Q: The target is a DUF47 family protein from Nitrososphaerota.

Target sequence: MKKYIIGATDVKIITLGLSIYREALLETARRFLSGYNVSHELKEAIHREVQALEELLSKMSPDSEFVLTSPDKETRSILMSGCRVFSEVFELVKSRLSEKVEKLDSKEIDYLEKRLKDLLESPVLLEA

Starting minibinder sequence: VDPDLSPEEQLEQFRRAARELIRAVPADVLEALADFADVLRQKPGAASARAMRRIIEAWRRRR

Co-folded model of the target and the binder:
Amino acid sequence: MKKYIIGATDVKIITLGLSIYREALLETARRFLSGYNVSHELKEAIHREVQALEELLSKMSPDSEFVLTSPDKETRSILMSGCRVFSEVFELVKSRLSEKVEKLDSKEIDYLEKRLKDLLESPVLLEA
Amino acid sequence: VDPDLSPEEQLEQFRRAARELIRAVPADVLEALADFADVLRQKPGAASARAMRRIIEAWRRRR
Repeated sequence: MKKYIIGATDVKIITLGLSIYREALLETARRFLSGYNVSHELKEAIHREVQALEELLSKMSPDSEFVLTSPDKETRSILMSGCRVFSEVFELVKSRLSEKVEKLDSKEIDYLEKRLKDLLESPVLLEA
Repeated sequence: VDPDLSPEEQLEQFRRAARELIRAVPADVLEALADFADVLRQKPGAASARAMRRIIEAWRRRR
């Protein structure tokens, strides 16, 4: 039995990333799955992924730690997707809003980048 | 999605399409995310929760 504690700051990063990913998955589904040329198996797989993501989000609170007890492969994969999405969007912030980023507290930006690096390299999530 | 791929490969194509859609994110969503970075460690967490809600609502207003 393995327990992993995700600190509250990391929970905020992951939940925001997952919320963005959920919206992107739903919009992509609207664009690509409305036709009758899409296999039932693919529609079911996408539905299962969104449902699993929503269930995980319902358990997380951005104001508190989140405890993972022996997380399965699917849970780890979903958590990693949240971290990757957040990281990708934040890279867009840095590249497209560089003037605004320069005005932010550099200590807070450095902290966020360290948390992202630690999350993306986490052994518990890399199994995904 | 390429219909010649296995269901698992098709799902991965779908995931990539969703991530490419993220790259088309509107500027106001990016502005809100930059503000989120500034409030990430604030207590109580209400400020960061409000920032997160604003980001998601801005995303949903996309066309």

A: All structures and outcomes here are computed predictions, with no experimental measurement behind them.

Q: What do the binder substitutions F36Y and W59F do?

A: This mutant ranks better and becomes the template for further changes. On helix 3, the smaller F59 ring keeps tryptophan's contacts with target I20 and E23 and adds A24. On helix 2, Y36 meets target L16 as phenylalanine does. A closer fit at 59 may help, but neither substitution is tested alone.

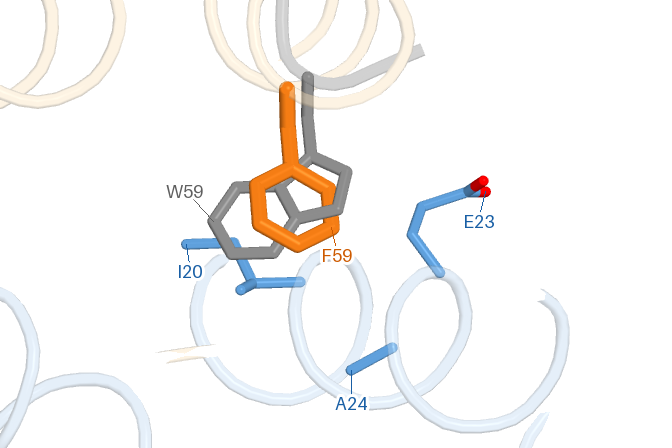
W59F near target I20, E23 and A24, with the old side chain gray, the new one orange and target residues blue. Only one of the repeated predictions is pictured each time, with dashes for its possible hydrogen bonds; the description keeps to bonds found in a majority of the models.

Q: What about A18G with E31I?

A: Predicted binding is unchanged, so the template stays. Without alanine's methyl group, binder G18 only grazes target A24 and L25. Binder I31 still touches target L97 but cannot form glutamate's salt bridge with K100.

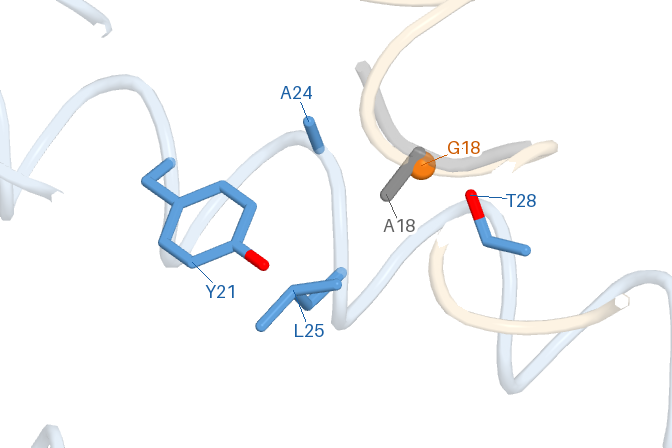
A18G near target A24, L25 and T28.

Q: And S48R with R60F, both on helix 3?

A: The pair ranks far worse and is dropped. In the template, S48 touches target K12 and R60 forms a salt bridge with target E23. The mutant cannot be placed reliably on the target, so its contacts offer no explanation.

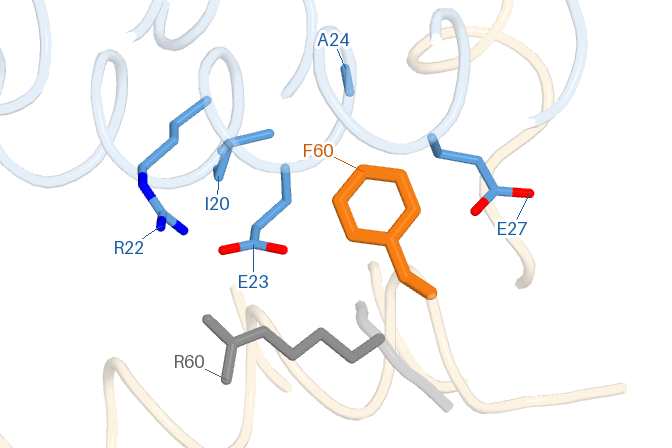
R60F near target R22, E23 and E27.

Q: How does D38E fare on helix 2?

A: It is expected to enhance affinity and joins the template. Both acids touch target L104 and hydrogen-bond to the backbone of D105. The longer glutamate also rests against D105, which may improve the fit.

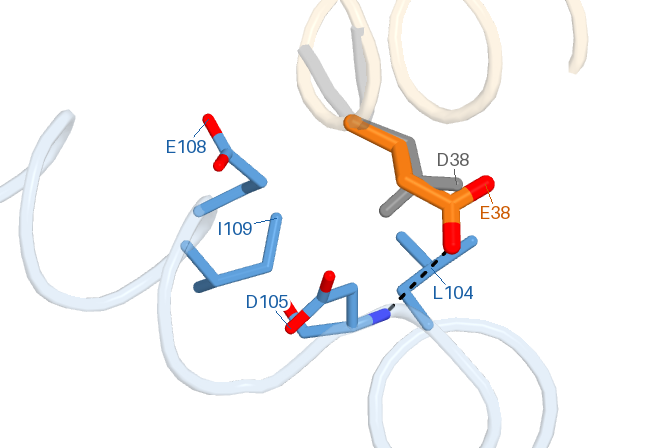
D38E near target L104 and D105.

Q: What happens with F59Y?

A: Predicted binding is reduced, and F59 stays. Tyrosine keeps target I20 but loses E23 and A24, suggesting that the added hydroxyl disturbs how the ring sits.

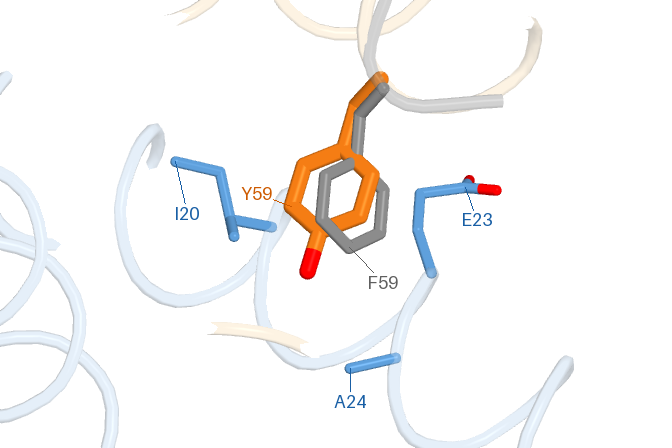
F59Y near target I20, E23 and A24.

Q: And E38Q?

A: It ranks worse, so E38 remains. The neutral amide still touches target L104 but loses D105, including the backbone hydrogen bond. Contacts elsewhere with target F90 and K12 also disappear, so the cost may extend beyond this position.

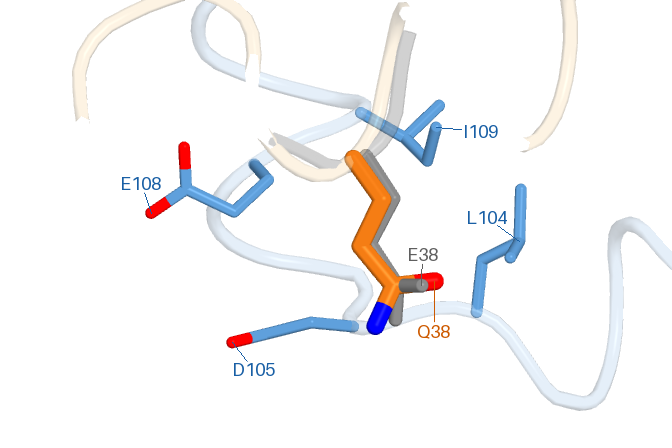
E38Q near target L104 and D105.

Q: What comes of F14V with R63L?

A: Together they are predicted to be advantageous, and both enter the template. On helix 1, the smaller V14 keeps target T28 and I46 while giving up L25, A29 and, in this model, F32. At the binder's tail, L63 lies against target E23 and E27. It loses arginine's salt bridge to E27 but removes a positive charge near target R30. That relief may help, though the credit cannot be divided.

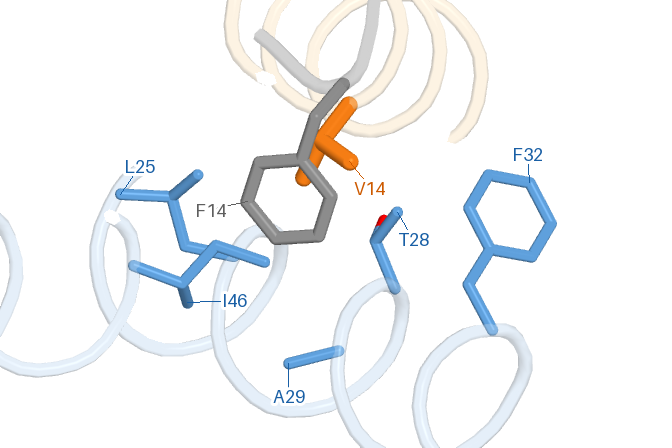
F14V near target L25, T28, F32 and I46.

Q: What does R41L do on helix 2?

A: It is expected to reduce affinity sharply and is discarded. Arginine forms a salt bridge with target E108 and leans on Y111. Leucine touches E108 but offers no complementary charge and misses Y111, which plausibly explains the drop.

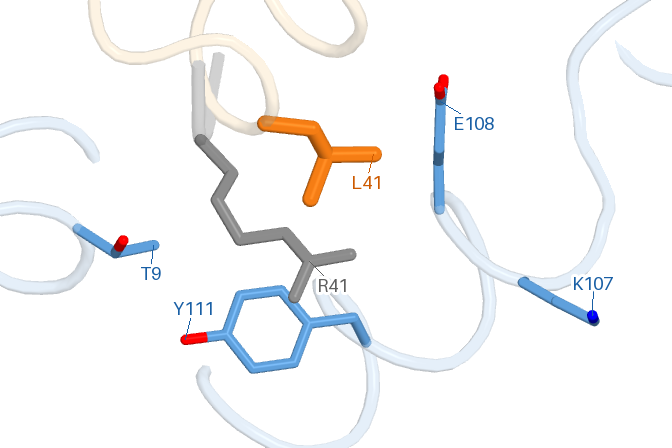
R41L near target E108 and Y111.

Q: And R62S, at the end of helix 3?

A: Predicted binding is improved, making this the template. Neither residue has a stable target contact, so there is no direct explanation. Elsewhere, binder A18 gains a backbone hydrogen bond to target T28, and binder R41 settles against target E108.

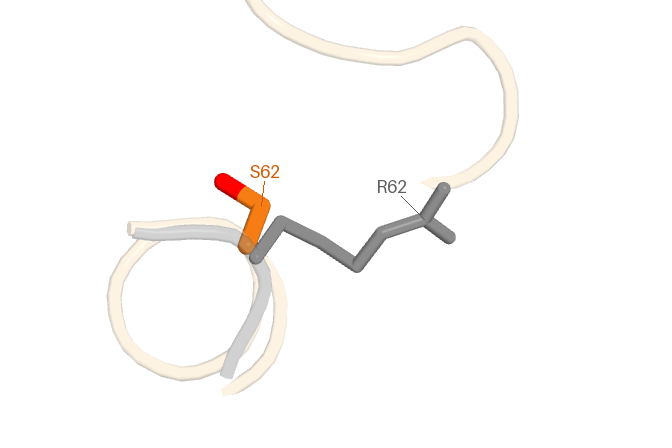
R62S, with no target residue close enough to draw.

Q: How does L33I compare?

A: It ranks about the same and is not adopted. This helix 2 side chain stays hydrophobic and keeps target V89 and V93, though it loses F90.

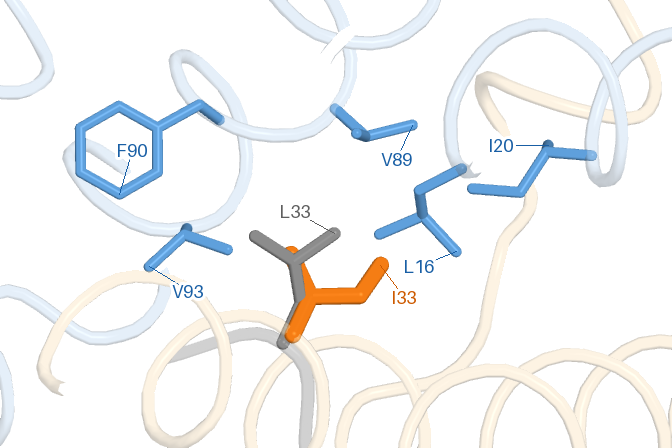
L33I near target V89, F90 and V93.

Q: What about L40M?

A: It is predicted to be tolerated, without a gain, so L40 stays. Methionine, another flexible hydrophobic residue, preserves the contacts with target T9, K12 and F86 and the backbone hydrogen bond to K12.

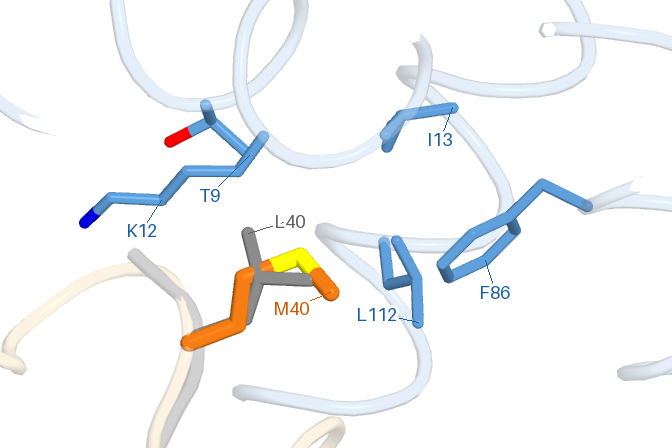
L40M near target T9, K12 and F86.

Q: And E38P?

A: Predicted binding is unchanged, and the template keeps E38. Proline touches target L104 but loses the hydrogen bond to D105, while binder G45 gains a backbone hydrogen bond to target D63. The D105 bond therefore seems dispensable, and its loss alone cannot explain E38Q.

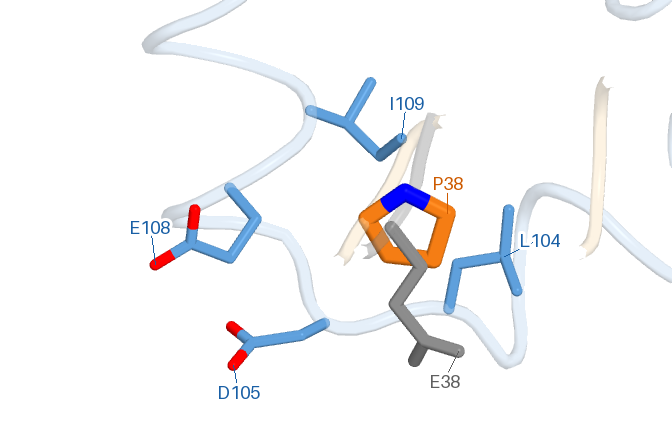
E38P near target L104 and D105.

Q: What follows from R41I with L63Y?

A: The pair is predicted to be severely damaging and is rejected. Binder I41 touches target L112 in place of E108 and Y111, while binder Y63 adds target A24. The lost salt bridge echoes R41L, although Y63 could also contribute.

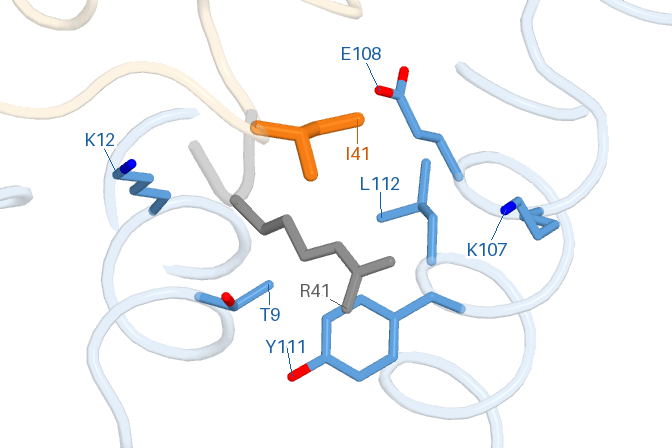
R41I near target E108, Y111 and L112.

Q: What if E31D accompanies L33I?

A: The mutant ranks level with the template, which stays. The shorter D31 retains the salt bridge with target K100 but no longer reaches L97. Binder I33 again keeps target V89 and V93 without F90.

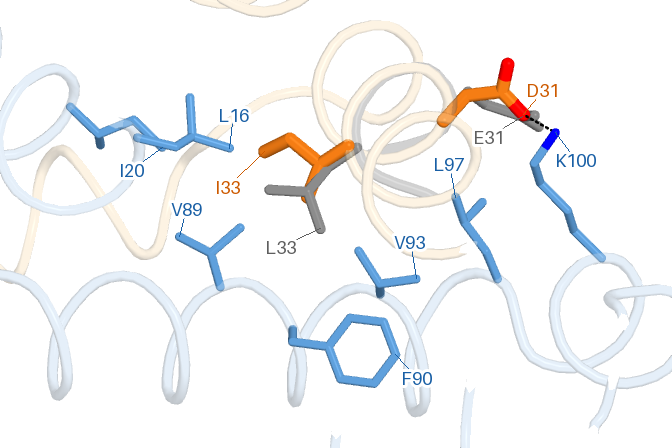
L33I and E31D near target V89, V93, L97 and K100.

Q: How does A17L fare on helix 1?

A: Expected affinity holds steady, so A17 remains. Leucine reaches target T28 as well as F32, but binder V1 and V14 lose F32, perhaps cancelling any benefit.

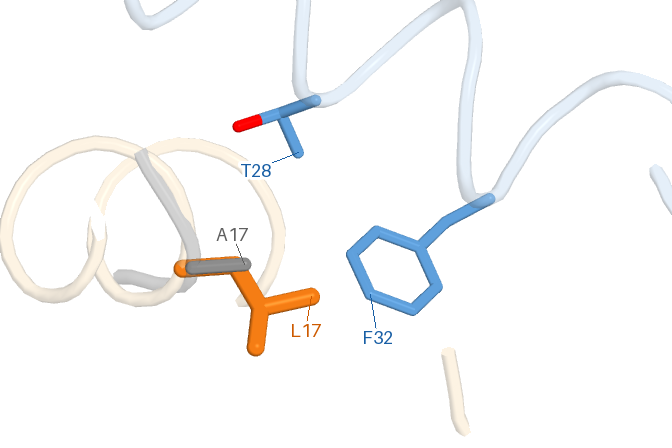
A17L near target T28 and F32.

Q: And P7L with L11M?

A: They are predicted to be tolerated, with no gain to carry forward. Binder L7 touches target L42 in addition to E41, and binder M11 extends beyond target A45 and I46 to E49.

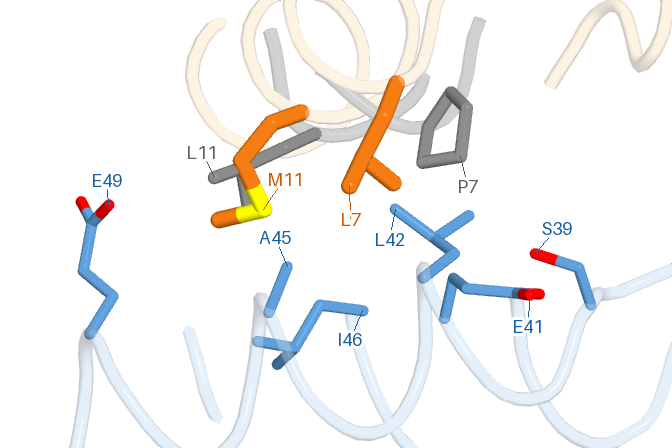
L11M and P7L near target E41, L42, I46 and E49.

Q: What about L21I with A27D?

A: Predicted binding is unchanged, as is the template. Binder I21 keeps target A24 and E27 and adds T28 and R31. Binder D27, unlike alanine, forms a salt bridge with target R96 and touches L97. The contacts do not explain why these additions bring no gain.

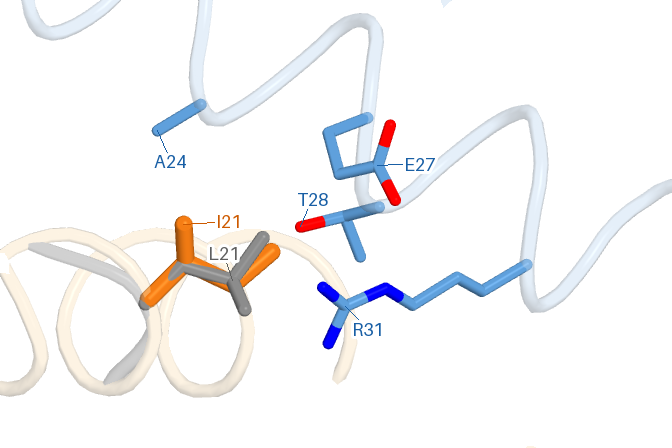
L21I near target A24, E27, T28 and R31.

Q: What does A34I do on helix 2?

A: It ranks worse and is set aside. Alanine touches only target K100, whereas isoleucine also reaches V93, L97 and L104. However, binder D35 loses its salt bridge to K100, and binder A37 loses target F90. The branched side chain may wedge its neighbors away.

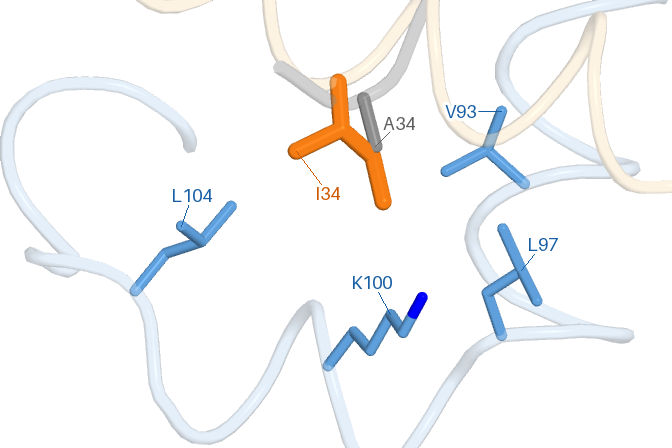
A34I near target V93, L97, K100 and L104.

Q: And R15A with R41A?

A: Predicted binding is greatly reduced, so both arginines stay. Binder A15 loses the salt bridge with target E49 and merely brushes Y21. Binder A41 loses target Y111 and the salt bridge with E108. Given R41L, the change at 41 could account for much of this, and the cost of R15A alone is unknown.

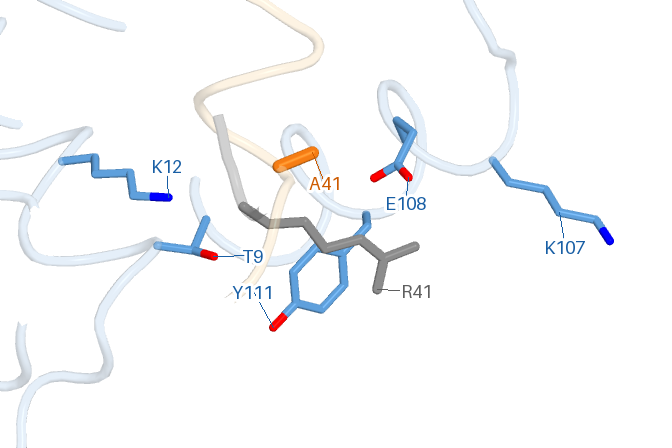
R41A near target E108 and Y111.

Q: Which design ranks best overall?

A: The template carrying F14V, F36Y, D38E, W59F, R62S and R63L. It ranks far better than the start, and its interface is predicted with confidence.

Final sequence: VDPDLSPEEQLEQVRRAARELIRAVPADVLEALADYAEVLRQKPGAASARAMRRIIEAFRRSL

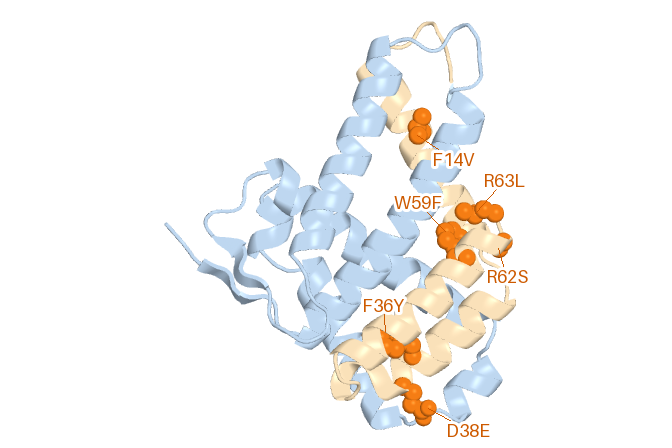
The final complex, with the target pale blue, the binder pale orange and side chains that differ from the start as orange spheres.

Q: What does this target want from a binder?

A: The predictions favor a hydrophobic face bordered by complementary charges. On helix 1, L11, V14 and I22 cover target I46, T28 and V85. On helix 2, L30 and L33 meet the patch around target V93, Y36 meets target L16, and L40 meets target F86. Similar hydrophobic residues are tolerated at binder positions 33 and 40.

The clearest preference is for arginine at binder position 41, facing target E108 and Y111, since every mutant lacking it ranks far worse. Position 59 favors phenylalanine over tyrosine, and 34 favors small alanine over isoleucine. At 38, glutamate outranks aspartate and glutamine, though proline matches it. Binder R15 pairs with target E49, and binder E31 and D35 with target K100, although the E31 bridge appears dispensable.

The predictions argue against nonpolar replacements at 41, branched bulk at 34 and the pairing of S48R with R60F. They also show that added contacts need not help, especially when they displace existing ones.